# Side-chain swaps in an antibody Fv directed at YgiN

A phenylalanine, the only one in the site, lies on a helix of the quinol monooxygenase YgiN from Gammaproteobacteria. Around it, helices bearing alanines, glutamates and glutamines adjoin a strand with aliphatic side chains. Structures and binding outcomes here all come from prediction, not measurement.

Target: MIYLVATIKTKPGCRDKVLSELLRVQPTVKKEEGCLQYEPLVDEVKLVPRQADYREDVVTVVEQWASVAHLEAHFATAHMQEYGQVVEPWVADVSLQLLRENID

Starting Fv: VH: QVQLVESGPALVKPTQTLTLTCSFSGFSLDNDRVGVSWIRQPPGKALEWLALIDDEDDKYYSSSLKTRLTISKDTSKSQVVLTMTNMDPVDTATYYCARVLYKFKFFVSFIDLWGRGTLVTVSS VL: QPVLTQPPSASGTPGQRVTISCSGSSSYMRRAVISWYQQVPGTAPKLLIYGNSLRPSGVPDRFSGSKSATSASLAISGLQSEDEADYYCAANRFLSRDFVVFGGGTKLTVL

In silico complex, binder last:
Amino acid sequence: MIYLVATIKTKPGCRDKVLSELLRVQPTVKKEEGCLQYEPLVDEVKLVPRQADYREDVVTVVEQWASVAHLEAHFATAHMQEYGQVVEPWVADVSLQLLRENID
Amino acid sequence: QVQLVESGPALVKPTQTLTLTCSFSGFSLDNDRVGVSWIRQPPGKALEWLALIDDEDDKYYSSSLKTRLTISKDTSKSQVVLTMTNMDPVDTATYYCARVLYKFKFFVSFIDLWGRGTLVTVSS
Amino acid sequence: QPVLTQPPSASGTPGQRVTISCSGSSSYMRRAVISWYQQVPGTAPKLLIYGNSLRPSGVPDRFSGSKSATSASLAISGLQSEDEADYYCAANRFLSRDFVVFGGGTKLTVL
């Protein structure tokens, strides 16, 4: 069981284009073997004290996969490779935070 | 214009250490989401990957050769250096340096440009 | 056992369509992203296909790539005499400690 937080920094004015493409591919990703969660998200306006500043040009994808091997296969799929080609002109950077439960 | 050029050619005796320098231009190896890789090809044989160093100074080595290989960069000189210890006649090959691109859209990397190659001969 | 297997040779006549295969175990191929390289004898390799099926700028659209559960294929349509070369598939996996694995290569002869 692993979790991934993908932070996509878009070029100015391009967030909704990237979000739209992620929402388009989301149903296909949710059918992949081992996909437990796949949620493209944007920052919320400030609703709680000490909330971090709003990031206008960021899409965050919150993911859960049964194993790291399933995540590896996800990146190798045709639909993710094609998604990447479509969004390339709109994306400035991508960072990944791979997380696990700390249960011993 | 992007270019990569290998040092050499080289003649090396068995057991000696090979040192190859890749001099490159047209990109930076410190913040451009790129890497430089070494690949070799023995005469008449297939390509074999050796090592990679990226813009974040992460280093990767062929699992079969990792004890013999060291890769490093000098970003101020636009150079990458490969060192391979304990050379043997079977290591005779053309050695290429090559640029690797990291594409966020594909979550993969690939070689987009190759140097011309340099012949390394290992003979007693 | 090589990780990626290519036929050692292929042939075609000008104008024909030729495919070159690259196969591996199902578990490997599902996790791999495939690239293809052309090497004209005496020269350095040149990228033809990355990301399973994507062409870099300057590569003619008569070159195409595809991938299935157990194999990848390079297709060359409208075969030309200058296509005579060695062709290598290459795989990288996000989790592999080896950046890339090459197939054994296929020598294409244009008859």

The prefixes H: and L: mark the antibody's heavy and light chains, each numbered sequentially, and unprefixed residues belong to the target. Each variant is built on and compared with the working design, the best so far, initially the starting Fv.

## L:L95P

In CDR-L3, L:L95 rests against V68 and E72 and makes a backbone hydrogen bond to E72. Proline is predicted to destabilize the complex severely. No reliable pose emerges, so new contacts cannot be assigned. Proline lacks an amide hydrogen and restricts the backbone, either of which could disrupt this loop.

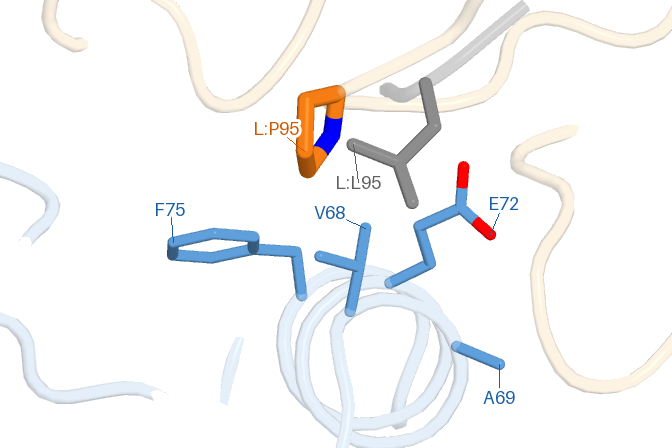
L:L95P near V68, E72 and F75, with the old side chain gray, the new one orange and target residues blue. Throughout, dashed lines are the polar contacts of just the one model drawn; the text goes by what most predictions agree on, which may be fewer bonds.

## H:L101E

H:L101, in CDR-H3, has no persistent target contact. Glutamate leaves predicted stability essentially unchanged and is not kept. It too makes no lasting contact, which may explain the indifference. Elsewhere, H:V108 settles against Q81 and the salt bridge from L:R30 to E33 disappears.

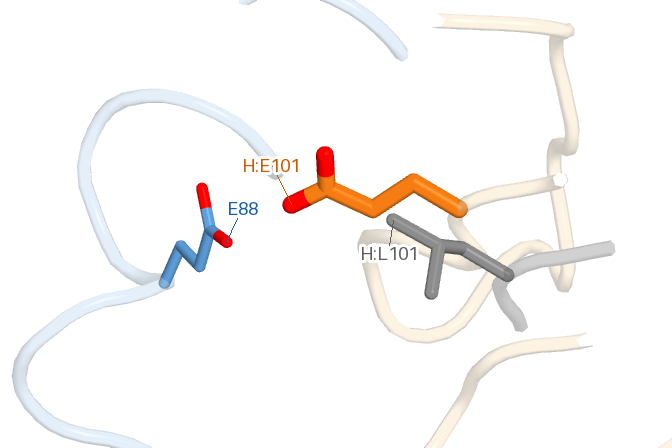
H:L101E, shown with E88.

## L:L95Y

Tyrosine replaces the leucine that touches V68 and E72. The result is a predicted loss, and leucine stays. Both contacts and the backbone hydrogen bond survive, so they do not explain the difference.

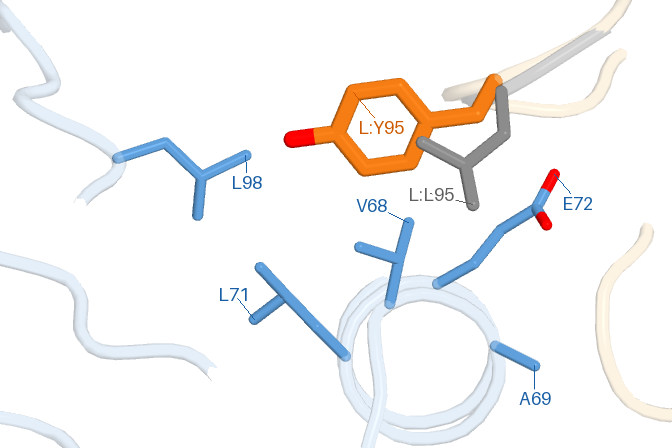
L:L95Y beside V68, L71, E72 and L98.

## H:K105S

The CDR-H3 lysine H:K105 only grazes E88. Serine is predicted to stabilize the complex and enters the working design. Its own contact is just a light touch on V94, so the benefit may come from removing a long side chain where the loop approaches the target.

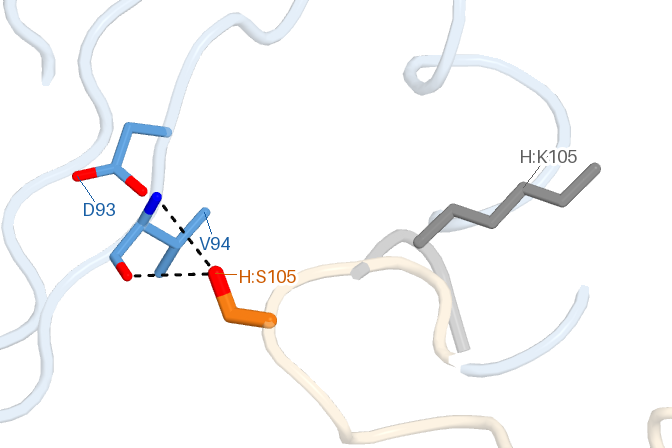
H:K105S near D93 and V94, with the old binder overlaid on the new pose.

## H:S105V

This swap exchanges the new serine, in marginal contact with V94, for valine. A predicted loss follows, and serine is retained. Valine lies against G84 and V91, and H:K103 gains a salt bridge to E88. Despite these additions, a branched, nonpolar side chain may fit the loop less well than a small polar one.

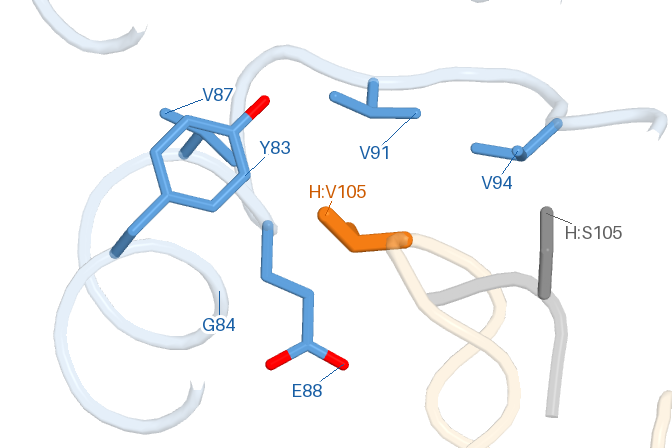
H:S105V among G84, E88, V91 and V94, with the old binder overlaid on the new pose.

## L:G51Q

In CDR-L2, L:G51 just brushes Q81. Glutamine is predicted to destabilize the complex and is dropped. It hydrogen-bonds to the side chain and backbone of Q81 and touches Q85, while H:F107 reaches V94 and L:F94 reaches L96. However, neighboring L:N52 loses its hydrogen bond to the A76 backbone, which may outweigh the additions.

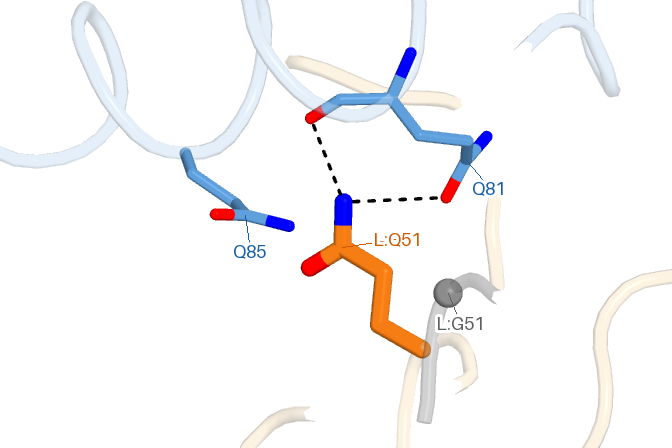
L:G51Q with Q81 and Q85.

## L:G51R/L:L54T

This variant changes both the glycine near Q81 and L:L54, which leans on Q85. Together the swaps give a predicted loss, and neither is kept. Arginine now meets Q85, threonine scarcely reaches it, and the bond from L:N52 to A76 is again missing. The effects of the two swaps cannot be separated.

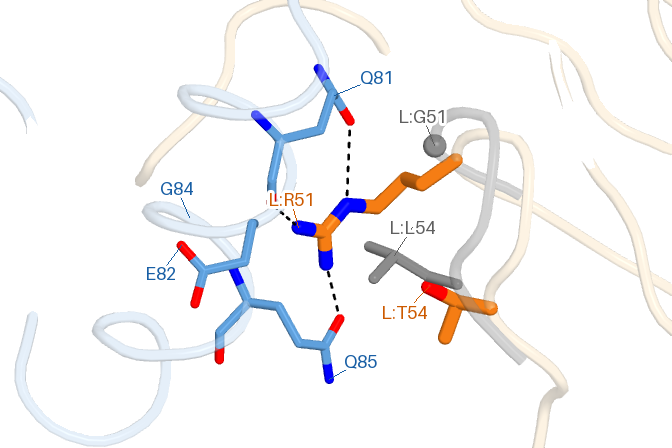
L:G51R/L:L54T near Q81, E82 and Q85.

## L:G51V

Valine takes the place of the glycine that skims Q81. The complex is predicted to be less stable, so glycine remains. Valine presses against Q81 and L:F94 gains L96, but L:V33 loses Q81 and L:N52 loses its bond to A76. Even a modest side chain seems to shift nearby residues off the target.

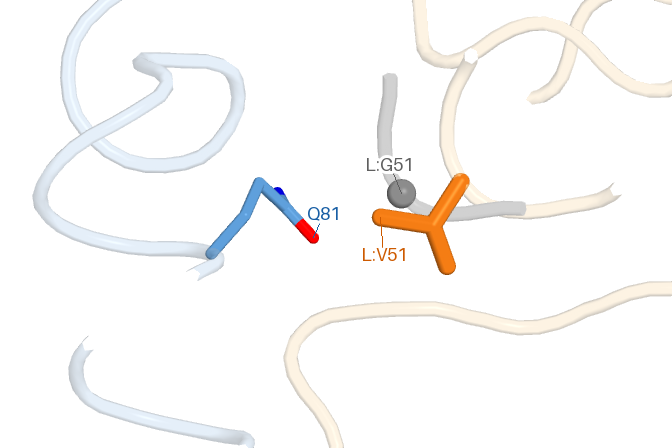
L:G51V next to Q81.

## L:R31Y

L:R31, in CDR-L1, lies along E72 and A73. Tyrosine brings a predicted loss and is not adopted. The ring keeps both contacts and adds A69, but removes a positive charge beside acidic E72, a plausible cost.

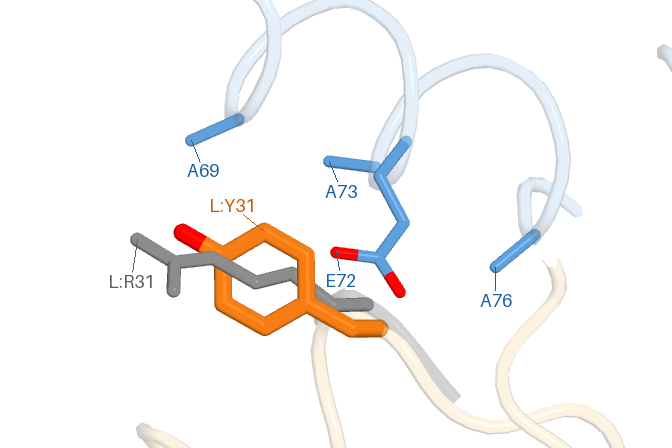
L:R31Y alongside A69, E72 and A73.

## L:V33N

L:V33, also in CDR-L1, nestles against A76 and Q81. With asparagine the predicted loss is large, and valine stays. Asparagine hydrogen-bonds to Q81 but gives up the close packing, and L:N52 loses its bond to A76. A polar amide is probably a poor partner for the alanine methyl group.

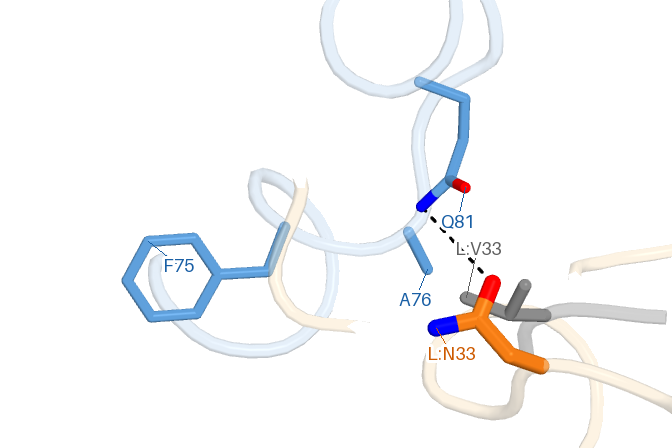
L:V33N with F75, A76 and Q81.

## H:V108F

H:V108, in CDR-H3, makes only glancing contact with Q81. Phenylalanine is predicted to be roughly neutral and is not carried forward. The ring contacts Q81 more fully, but covering this polar side chain apparently adds little.

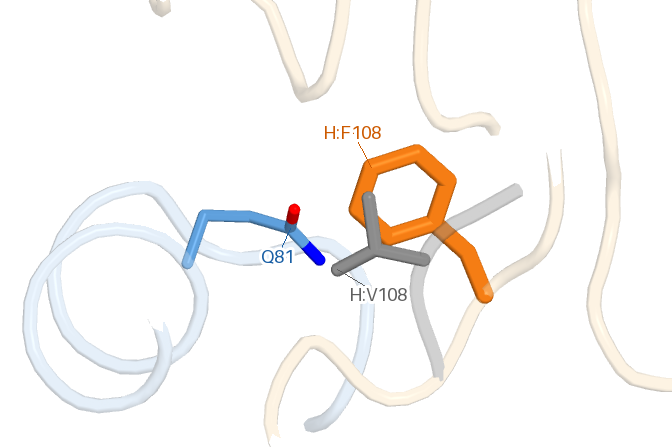
H:V108F beside Q81.

## H:S105R/L:S96V

Both serines lie at the edge of contact, H:S105 with V94 and L:S96 with E72. The pair of swaps is predicted to destabilize the complex strongly and is discarded. Arginine forms a salt bridge with D93 and lies against V94, while valine stays marginal at E72. H:K103 pairs with E88 and L:R31 reaches A69, but L:L95 loses its backbone bond to E72. That lost bond or renewed bulk at H:105 could be responsible, and neither swap is isolated.

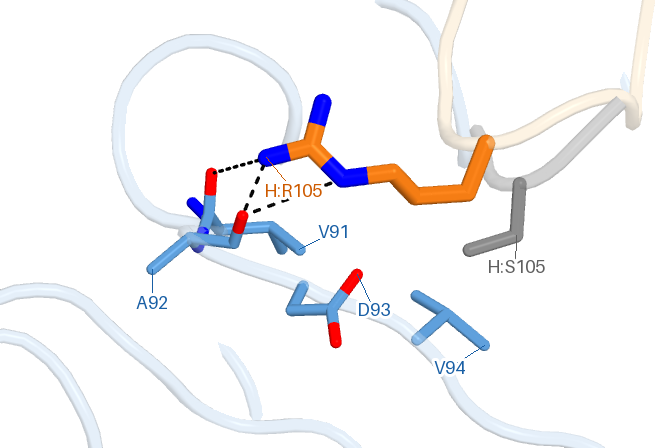
H:S105R near V91, D93 and V94.

## L:G51N

Asparagine is substituted for the glycine bordering Q81. The outcome is a predicted loss, leaving the working design unchanged. Asparagine hydrogen-bonds to Q81, H:F104 and H:S105 gain backbone bonds to E88, and L:F94 reaches L96. Yet the bond from L:N52 to A76 vanishes, as with every replacement at L:51, suggesting that glycine leaves the room this bond needs.

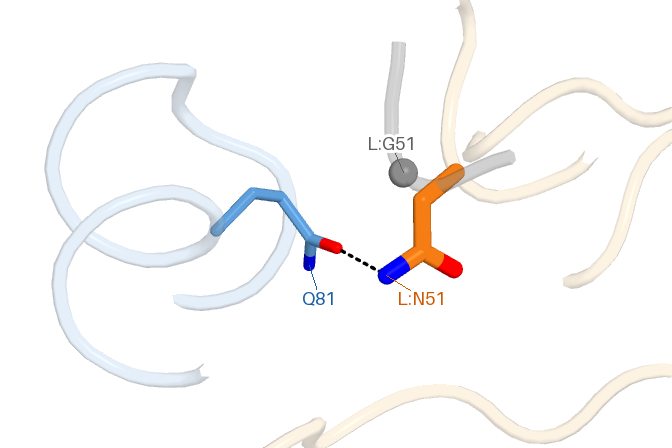
L:G51N facing Q81.

## H:F107Y

In CDR-H3, the ring of H:F107 sits against F75 and L96. Tyrosine yields a predicted gain and joins the working design. It keeps both contacts and adds V94. H:F104 and H:S105 form backbone hydrogen bonds to E88, although H:R33 loses its salt bridge to D93. The slightly longer aromatic side chain may seat the loop better on this hydrophobic patch.

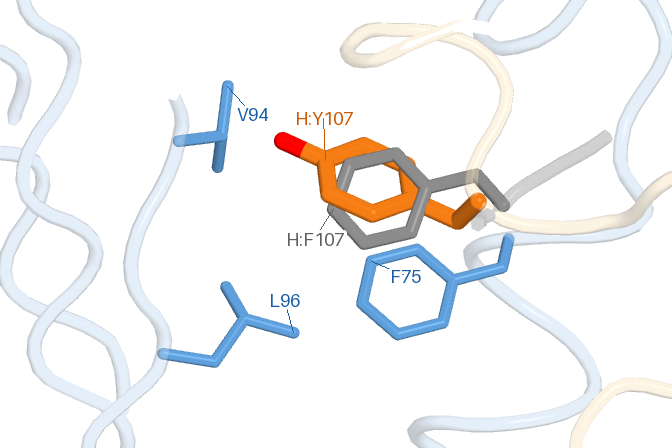
H:F107Y against F75, V94 and L96.

## H:F104D

H:F104, in CDR-H3, covers V91, A92, D93 and V94 and makes a backbone bond to E88. Aspartate is predicted to destabilize the complex and is set aside. It still contacts V94, but the rest of the packing goes, as do the backbone bonds from H:104 and H:S105 to E88. Its carboxylate lies close to D93, making repulsion a likely contributor.

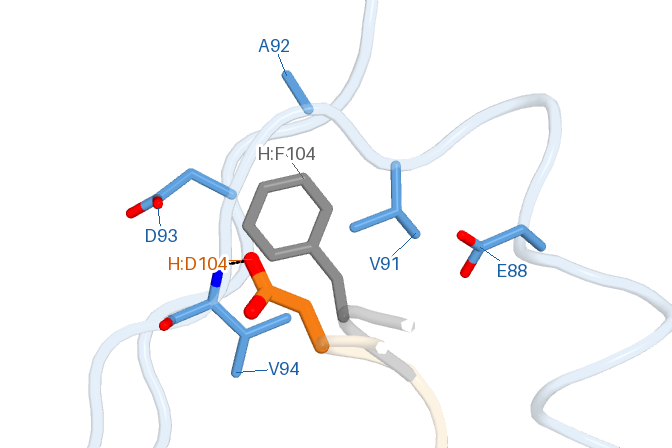
H:F104D near E88, V91, D93 and V94.

## H:F104K/L:F94L

Two phenylalanines change: H:F104, which spans V91 to V94 and bonds to E88, and L:F94 in CDR-L3, which touches F75. The combination is predicted to stabilize the complex and becomes the working design. Lysine keeps the backbone bond to E88 and contact with V91 and A92. Leucine still meets F75 and adds a backbone bond to E72, while H:R33 regains its salt bridge to D93. Positive charge near acidic residues and a better seated CDR-L3 could each help, but neither swap can be credited alone.

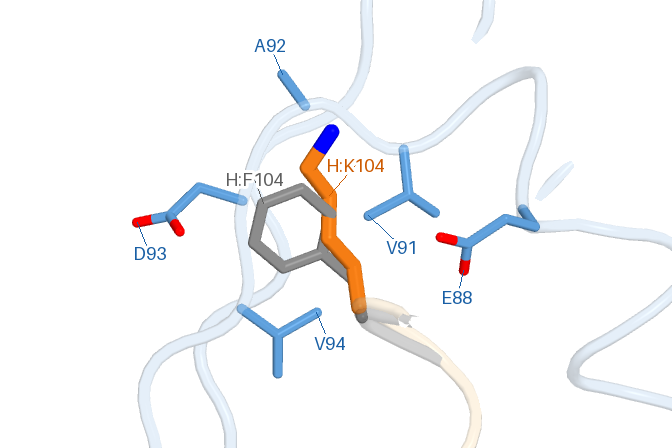
H:F104K near E88, V91, A92 and D93.

## H:K104R

H:K104 lies against V91 and A92, with its backbone bonded to E88. Arginine produces no appreciable predicted change, so lysine is kept. The contacts are the same, suggesting that either long, basic side chain serves.

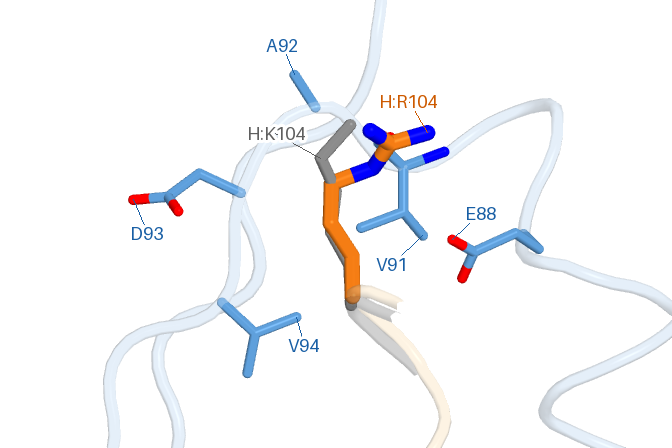
H:K104R near E88, V91, A92 and D93.

## The final design

The best design overall carries H:F104K/H:K105S/H:F107Y/L:F94L. It shows a large predicted gain over the starting Fv, and its interface is modelled with confidence.

Final Fv: VH: QVQLVESGPALVKPTQTLTLTCSFSGFSLDNDRVGVSWIRQPPGKALEWLALIDDEDDKYYSSSLKTRLTISKDTSKSQVVLTMTNMDPVDTATYYCARVLYKKSFYVSFIDLWGRGTLVTVSS VL: QPVLTQPPSASGTPGQRVTISCSGSSSYMRRAVISWYQQVPGTAPKLLIYGNSLRPSGVPDRFSGSKSATSASLAISGLQSEDEADYYCAANRLLSRDFVVFGGGTKLTVL

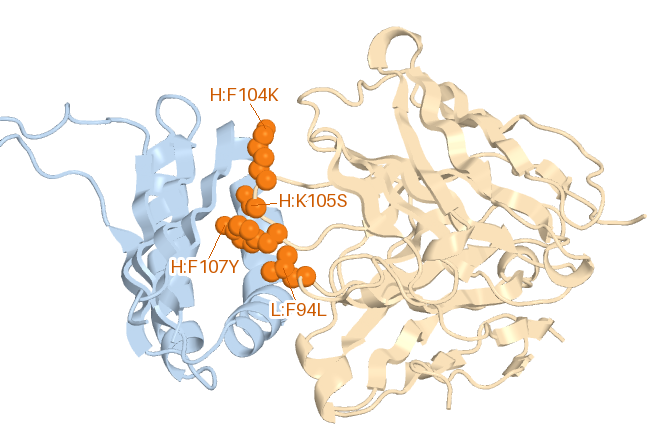
The whole final complex, with the target pale blue, the binder pale orange and side chains that differ from the start as orange spheres.

## What the target wants from a binder

In CDR-H3, the predictions favor tyrosine at H:107 against F75, V94 and L96, and a small serine at H:105, which hydrogen-bonds to E88 in the final model. Between them, H:F106 lies along Q81, G84, Q85 and E88, though it is never varied. H:104 accepts lysine or arginine, while H:R33 supplies a countercharge for D93.

On the light chain, the favored design surrounds E72 with salt bridges from L:R31 and L:R93 and backbone bonds from L:L94 and L:L95, whose side chains meet F75 and V68 respectively. A76 is best served by nonpolar L:V33, with L:N52 and L:K67 bonding to its backbone and glycine retained at L:51. L:Y50 and L:L54 engage Q85.

The predictions disfavor an acid at H:104, larger residues at H:105 or L:51, asparagine at L:33, and tyrosine at L:31 or L:95, with proline at L:95 especially costly. Extra contacts alone are a poor guide: here, every variant that loses an existing backbone hydrogen bond to E72, A76 or E88 shows a predicted loss, whatever it adds.